# A minibinder against a Clostridium tetraphosphatase

The starting design is a 77-residue minibinder that lays two helices, a loop and two strands against its target, the asymmetrical bis(5'-nucleosyl)-tetraphosphatase from Clostridium.

Target sequence: MKFEKSCGAVVYRKIDENLEFLAVKSKLSNRWGFAKGHVEFEETEKETAKREVLEEAGININIHDGFRMKIDYNINENIKKEVIFFLAELSEKPATIDYKEIHEYKWDNFENMLTLLTYNNQKEISKEAYSFLQHKGHN

Starting design: QPLTPEERRYRKRMRLRYQQAILRSGLSSQERLEAAVAIDDAYGGMLGDLFDLELFPDLEVTRTGIDANGDIVFRIQ

The predicted pose of the binder on its target:
Amino acid sequence: MKFEKSCGAVVYRKIDENLEFLAVKSKLSNRWGFAKGHVEFEETEKETAKREVLEEAGININIHDGFRMKIDYNINENIKKEVIFFLAELSEKPATIDYKEIHEYKWDNFENMLTLLTYNNQKEISKEAYSFLQHKGHN
Amino acid sequence: QPLTPEERRYRKRMRLRYQQAILRSGLSSQERLEAAVAIDDAYGGMLGDLFDLELFPDLEVTRTGIDANGDIVFRIQ
Repeated sequence: MKFEKSCGAVVYRKIDENLEFLAVKSKLSNRWGFAKGHVEFEETEKETAKREVLEEAGININIHDGFRMKIDYNINENIKKEVIFFLAELSEKPATIDYKEIHEYKWDNFENMLTLLTYNNQKEISKEAYSFLQHKGHN
Repeated sequence: QPLTPEERRYRKRMRLRYQQAILRSGLSSQERLEAAVAIDDAYGGMLGDLFDLELFPDLEVTRTGIDANGDIVFRIQ
């Protein structure tokens, strides 16, 4: 049994009273999704998520406690993949940007985010994140 | 030992190149899996995770609930 793990985050920001979410364009498929990537050498899940968002979108984030979403893949009988998504708010802390690693990205409101995302799992991730924020997820 | 930033970037770029080649090849999902396994074996696992879900669009997603750790869980089949 081979096991692989990636981590990422649903990233939001507050513009006045409105929420906007970060969409990142996959360099693999050219489809919109969330920043995520492979867990590297002894990184924690949160370290991976922060690193991938920084690399792909050039921003720092503050990860919410109490929101952790797991997507399990049994690709076949011998290969299992796990993806962990956190919910995180844009941090205004300065970032060192590696422009070679930056993806195309945009901020959009929740409704537009749902139409932008291609796959149902991405739409479901967005809905869970939005629901958490509307109910002010308790820590 | 942790990877240097240069080693990490190199591995990420190589993973992407192989994944893109697999995606553009016109292969079935099963053939793509076989290609990814063969590349992973050839590199002794050094490139890391070649099994991105975007290579396997035929898989269906189901929300299965909340597990013992409190995680919201989806299964892809």

Nothing here has been assayed: all structures and effects on binding are a model's predictions.

The binder's first helix offers R8, R9 and K12 to acidic target residues, while L16, Q19, Q20 and L23 gather around target L28. The second helix touches target K2, I75 and I79, and the central loop places L53 against target Y73. The second strand pairs with the target's backbone at R68, K70 and D72.

Each design is compared with its parent, the best design so far. Residues are the binder's unless marked as the target's.

## The strands and their neighbors

Does F74L with R75D weaken or strengthen association with the target?

Result: Neither, by prediction. On the second strand, leucine keeps the backbone pairing and contact with target M69 and I71, but loses target E124. D75 replaces a salt bridge to target D72 with a like charge, yet the pair shows no net cost. The parent stays.

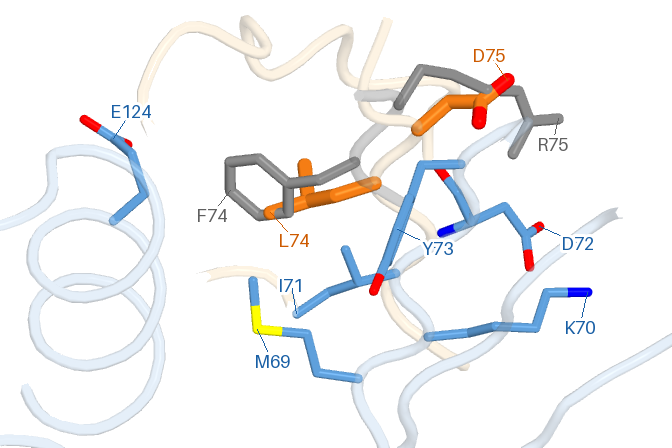
F74L and R75D beside target M69 to Y73 and E124, with old side chains gray, new ones orange and target residues blue. These views use one predicted model apiece and draw its polar contacts as dashes; some don't hold up in repeat predictions, and the text doesn't count them.

Would R8K with L53M be predicted to bind less well than the parent?

Result: No, comparable binding is predicted. In the first helix, lysine keeps the salt bridge to target E40 but loses that to target E55. In the loop, methionine reaches beyond target Y73 to target K36 and N121. Loss and gain may cancel, and neither change is kept.

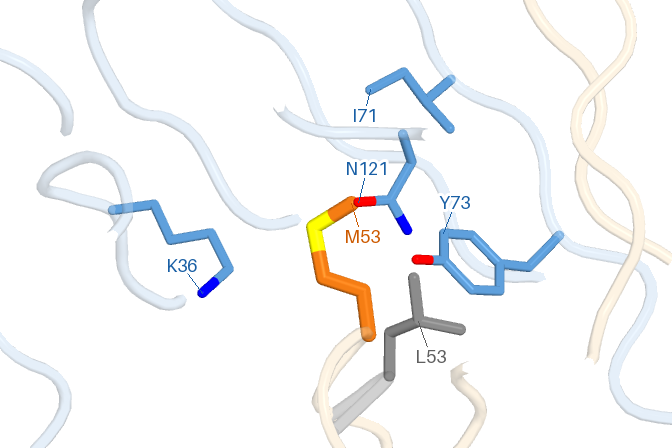
L53M with target K36, I71, Y73 and N121.

What would you expect from Q19L with D67Y?

Result: Weaker binding is expected. Position 19 still touches target L28. On the first strand, tyrosine trades a salt bridge with target K70 for packing and a backbone hydrogen bond. The pose shifts and Q20 leaves target K27 and L28, though neither change can be blamed alone.

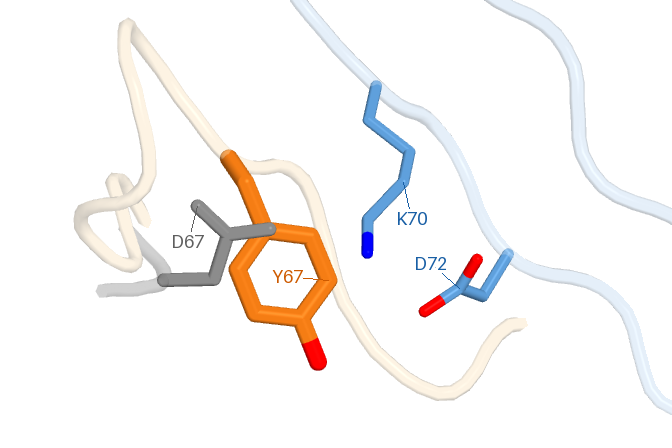
D67Y near target K70 and D72, with the old binder laid onto the new pose.

We need a binder at least as good as the parent. Does D52T clear that bar?

Result: Yes, it is predicted to match the parent, which stays. This loop position gives up its salt bridge to target K36 and only grazes target L28 and K81. New packing by E54 against target L28 and S29 may compensate.

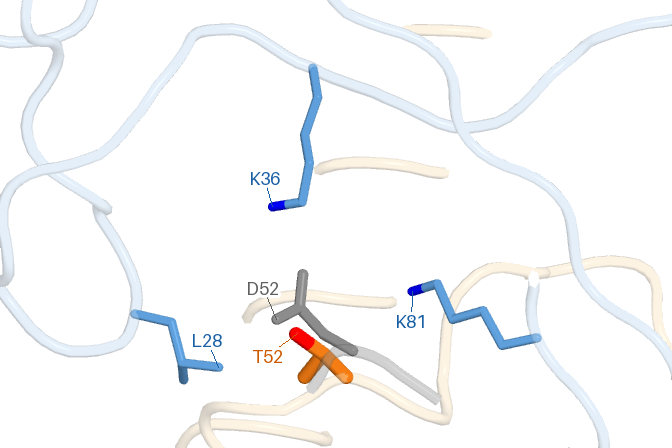
D52T with target L28, K36 and K81.

What does V61Y do to affinity?

Result: Nothing meaningful; predicted affinity holds steady. The larger ring on the first strand keeps contact with target N121 and adds target I71, but extra contact need not mean a better design. The change is dropped.

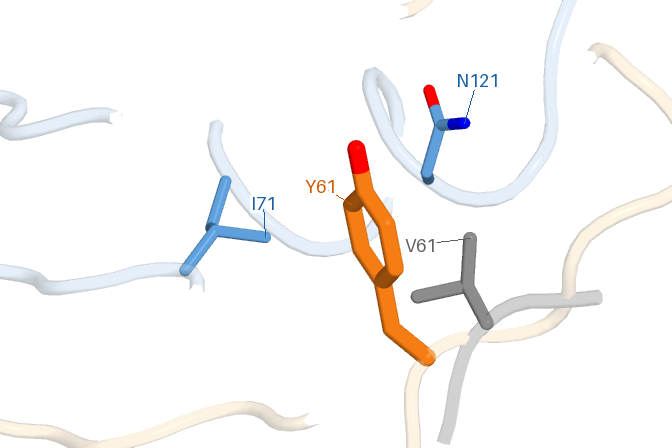
V61Y beside target I71 and N121.

Does F74M weaken or strengthen the association?

Result: It strengthens the modelled association. Methionine retains phenylalanine's contacts and adds target N121, although R63 loses its salt bridge to target E128. A flexible nonpolar chain may fit between the target's strand and helix better than a rigid ring. This becomes the parent.

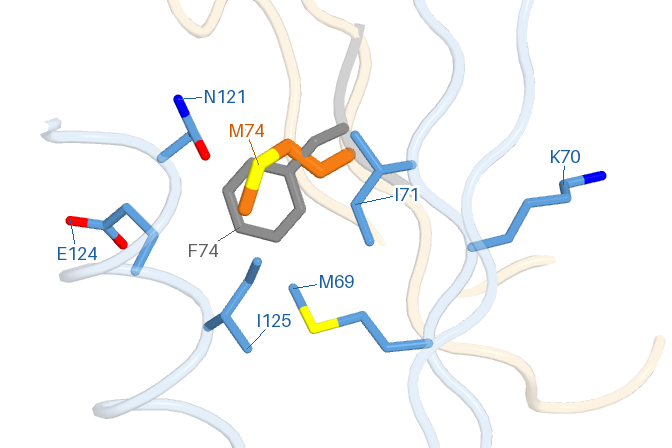
F74M among target M69, K70, I71, N121, E124 and I125.

Would I72V be predicted to bind less well than the parent?

Result: Yes, weaker binding is predicted. Valine preserves the second strand's pairing but, one carbon shorter, no longer reaches target F67. That lost nonpolar contact is the likely cost.

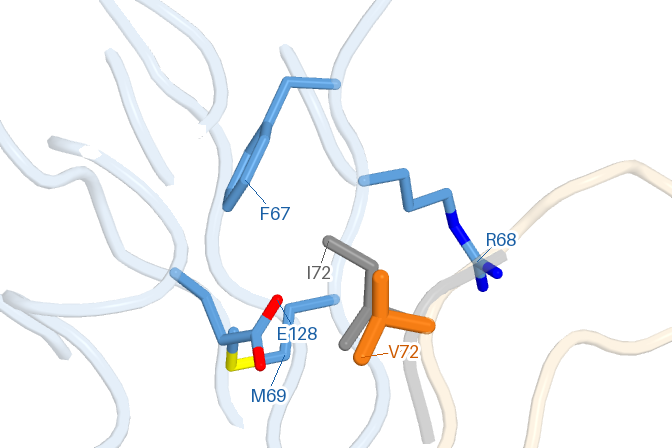
I72V with target F67, R68, M69 and E128.

What would you expect from I76Y, at the end of that strand?

Result: The expected outcome is weaker binding. Tyrosine gains a hydrogen bond to target N121, but the parent's backbone bond to target N74 disappears. The bulky ring may disturb how the strand's end lies.

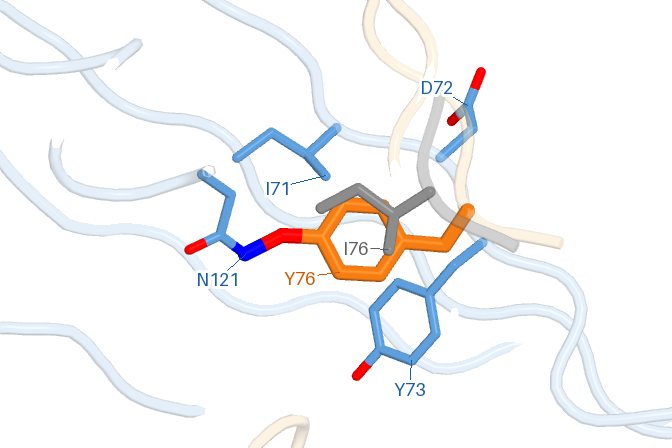
I76Y with target I71, D72, Y73 and N121.

## The helices and the central loop

Is R8K alone at least as good as the parent?

Result: No, it is predicted to fall short. Lysine again misses target E55, and neighboring R9 loses target D98 and E101. Arginine's longer reach and broader charged group probably suit this acidic patch; L53M may have masked the cost earlier.

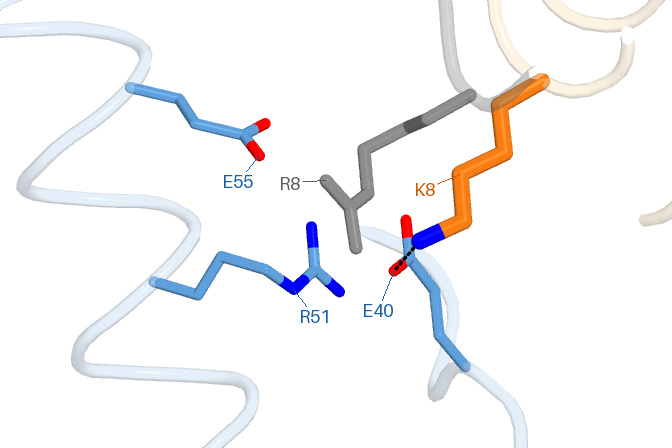
R8K near target E40, R51 and E55.

What do D40Q and L53W together do to affinity?

Result: They raise predicted affinity greatly. Where leucine touches only target Y73, tryptophan spreads across target K36, I71, Y73, V83, F85 and N121, and its backbone hydrogen-bonds to target Y73. In the second helix, glutamine gives up a salt bridge to target K2 but turns a like-charge encounter with target E4 into a hydrogen bond. Filling a largely nonpolar pocket is a plausible explanation, though the two contributions cannot be separated. Both are carried forward.

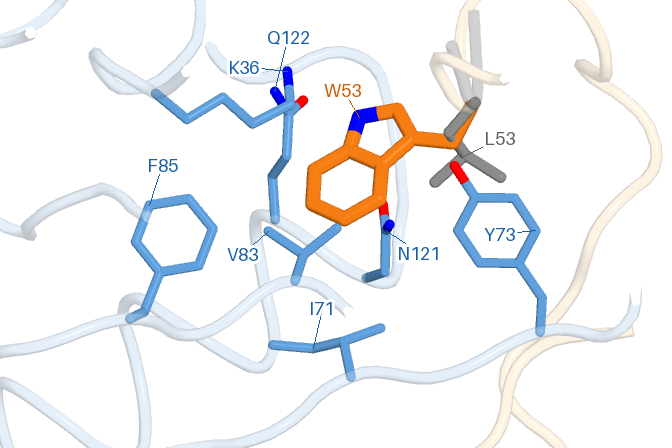
L53W among target K36, I71, Y73, V83, F85, N121 and Q122.

Does L55K weaken or strengthen the association?

Result: It sharply weakens the computed association. The loop's leucine rests against target L28, whereas lysine finds no lasting partner. A charged tip is probably a poor match for that greasy side chain.

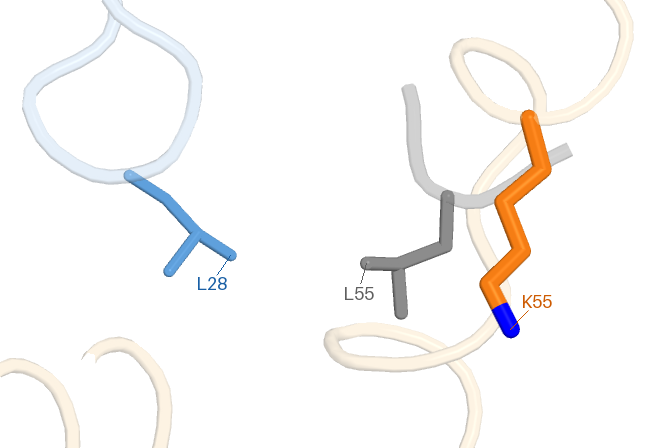
L55K beside target L28.

Would R9N be predicted to bind less well than the parent?

Result: Yes, much weaker binding is predicted. Asparagine hydrogen-bonds to target E101 but loses arginine's salt bridge to target D98. The first helix seems to benefit from positive charge facing these acids.

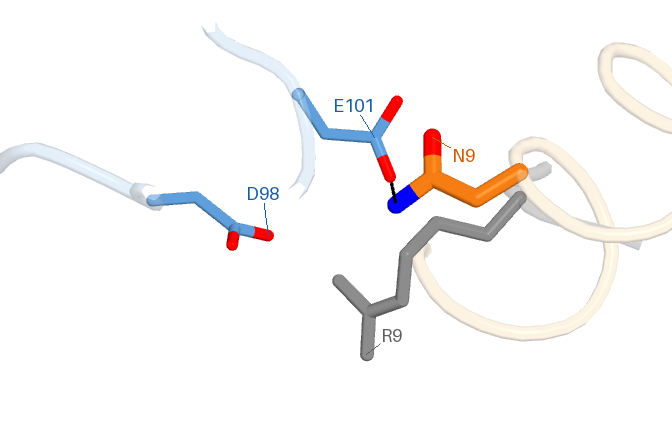
R9N with target D98 and E101.

## Along the target's sheet

What would you expect from Q40Y with M74L?

Result: Weaker binding is expected. Tyrosine keeps the hydrogen bond to target E4 and adds packing, while leucine touches the same residues as methionine, so the direct contacts do not explain it. Nearby, I72 loses target F67 and its backbone bond to target R68, which may matter.

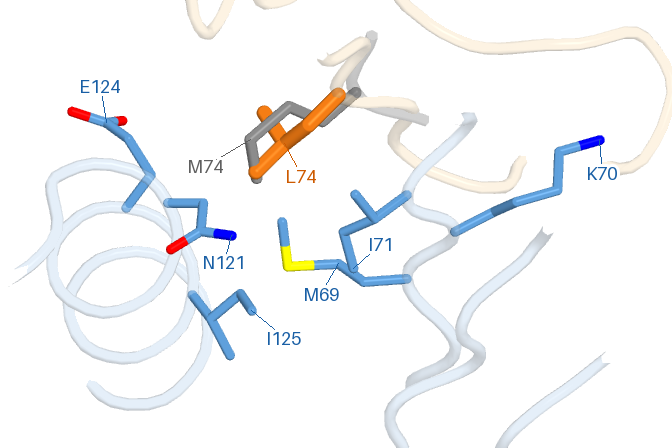
M74L among target M69, K70, I71, N121, E124 and I125.

Does F51L with V61N clear the bar set by the parent?

Result: No, it falls short in prediction. In the loop, leucine keeps target I75, loses target E4 and moves its backbone hydrogen bond from target Y73 to target K81. Asparagine lacks valine's steady contact with target N121. Either change could be responsible.

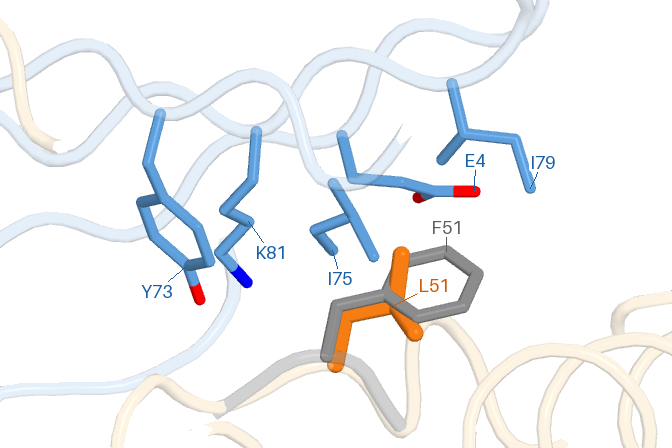
F51L with target E4, Y73, I75, I79 and K81.

What do D71G and R75L do to affinity?

Result: They lower predicted affinity steeply. The second strand loses its salt bridges to target R68 and D72, and glycine may also loosen it. The earlier tolerance of R75D points suspicion at D71G, but no design isolates it.

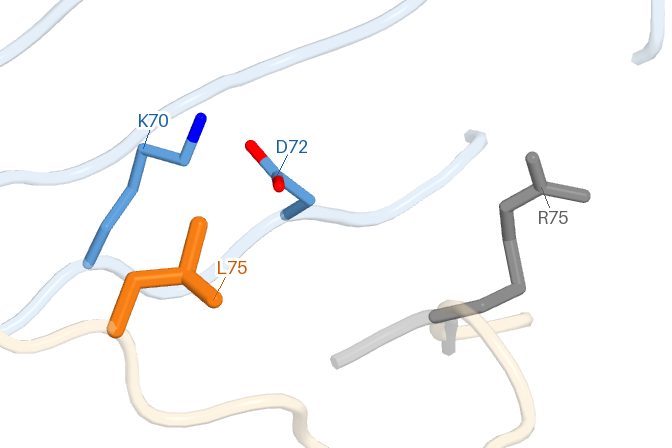
R75L near target K70 and D72, with the old binder laid onto the new pose.

Does L33M, in the second helix, weaken or strengthen the association?

Result: It is predicted to strengthen it. Both side chains lean on target I75, so the local contact offers little explanation. The benefit may be indirect, as F51 gains target K81 and F56 gains target Y73, although Q40 loses its bond to target E4. This becomes the parent.

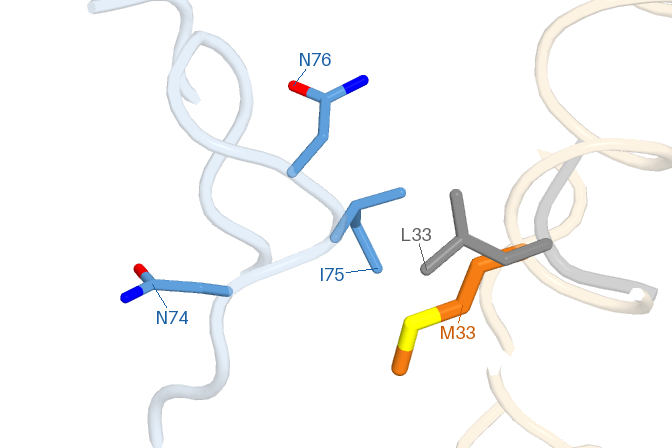
L33M beside target N74, I75 and N76.

Would I72E be predicted to bind less well than the parent?

Result: Yes, weaker binding is predicted. Glutamate loses isoleucine's packing against target F67, M69 and E128, along with its backbone pairing, and the pose shifts. An acid probably suits neither the nonpolar neighbors nor the target's glutamate.

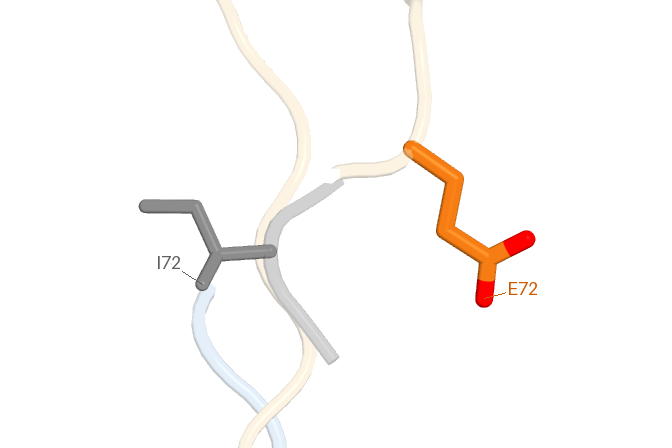
I72E with the old binder laid onto the new pose and no target residue close enough to draw.

What would you expect from M74Q?

Result: Much weaker binding is expected. Glutamine keeps the backbone pairing and most neighbors, losing target E124. Since it resembles methionine in size, the likely problem is a polar amide against nonpolar target M69 and I71.

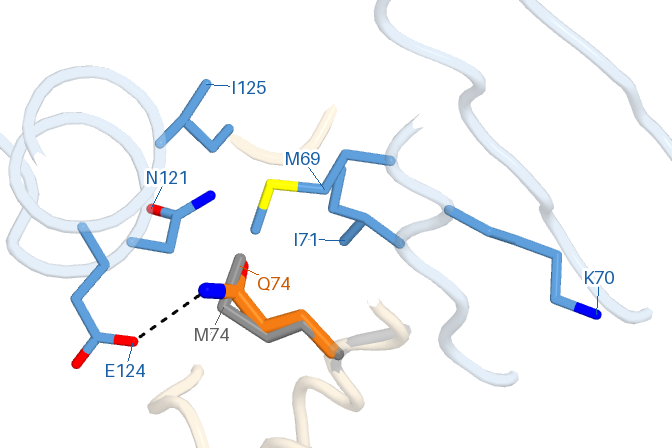
M74Q among target M69, K70, I71, N121, E124 and I125.

Is D49N with M74R at least as good as the parent?

Result: No, it is predicted to fall far short. In the loop, asparagine removes a like charge near target E4 but forfeits the salt bridge to target K81 and hydrogen bonding to target H38. Arginine holds none of methionine's contacts, and the pose shifts. Both changes may contribute.

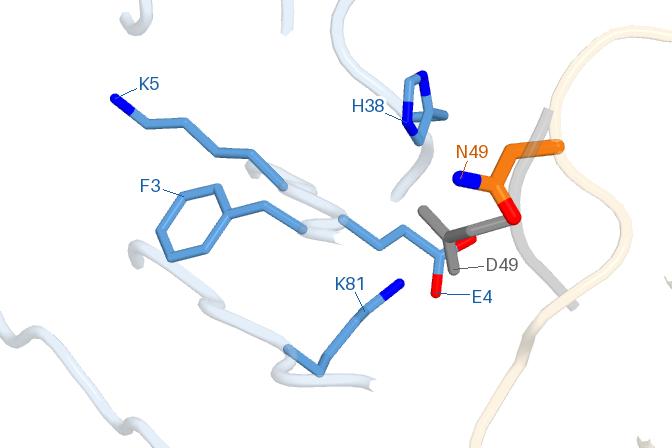
D49N with target F3, E4, K5, H38 and K81.

## The whole interface

The best design carries L33M, D40Q, L53W and F74M. It is predicted to be far better than the start, and its interface is modelled with confidence.

Final design: QPLTPEERRYRKRMRLRYQQAILRSGLSSQERMEAAVAIQDAYGGMLGDLFDWELFPDLEVTRTGIDANGDIVMRIQ

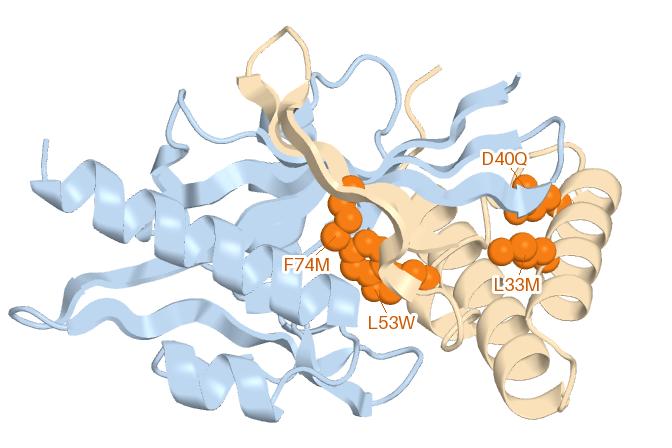
The final complex, target pale blue and binder pale orange, with side chains that differ from the start as orange spheres.

What does this target want? The predictions favor a strand paired with target R68 to D72 and lined with well-fitting nonpolar side chains: isoleucine at 72 and 76, methionine at 74. They favor tryptophan at 53 in the pocket around target Y73, V83 and F85, tested only alongside glutamine at 40. They also favor leucine at 55 against target L28 and methionine at 33 against target I75.

Around that core, they favor arginine at 8 and 9 facing the acidic patch, although R9 has no steady contact in the final model. Paired changes suggest, less firmly, keeping D49, F51, V61 and D71.

They disfavor polar or charged replacements at 55, 72 and 74, shortening 72, tyrosine at 76, and stripping the strand of its salt bridges to target R68 and D72 together.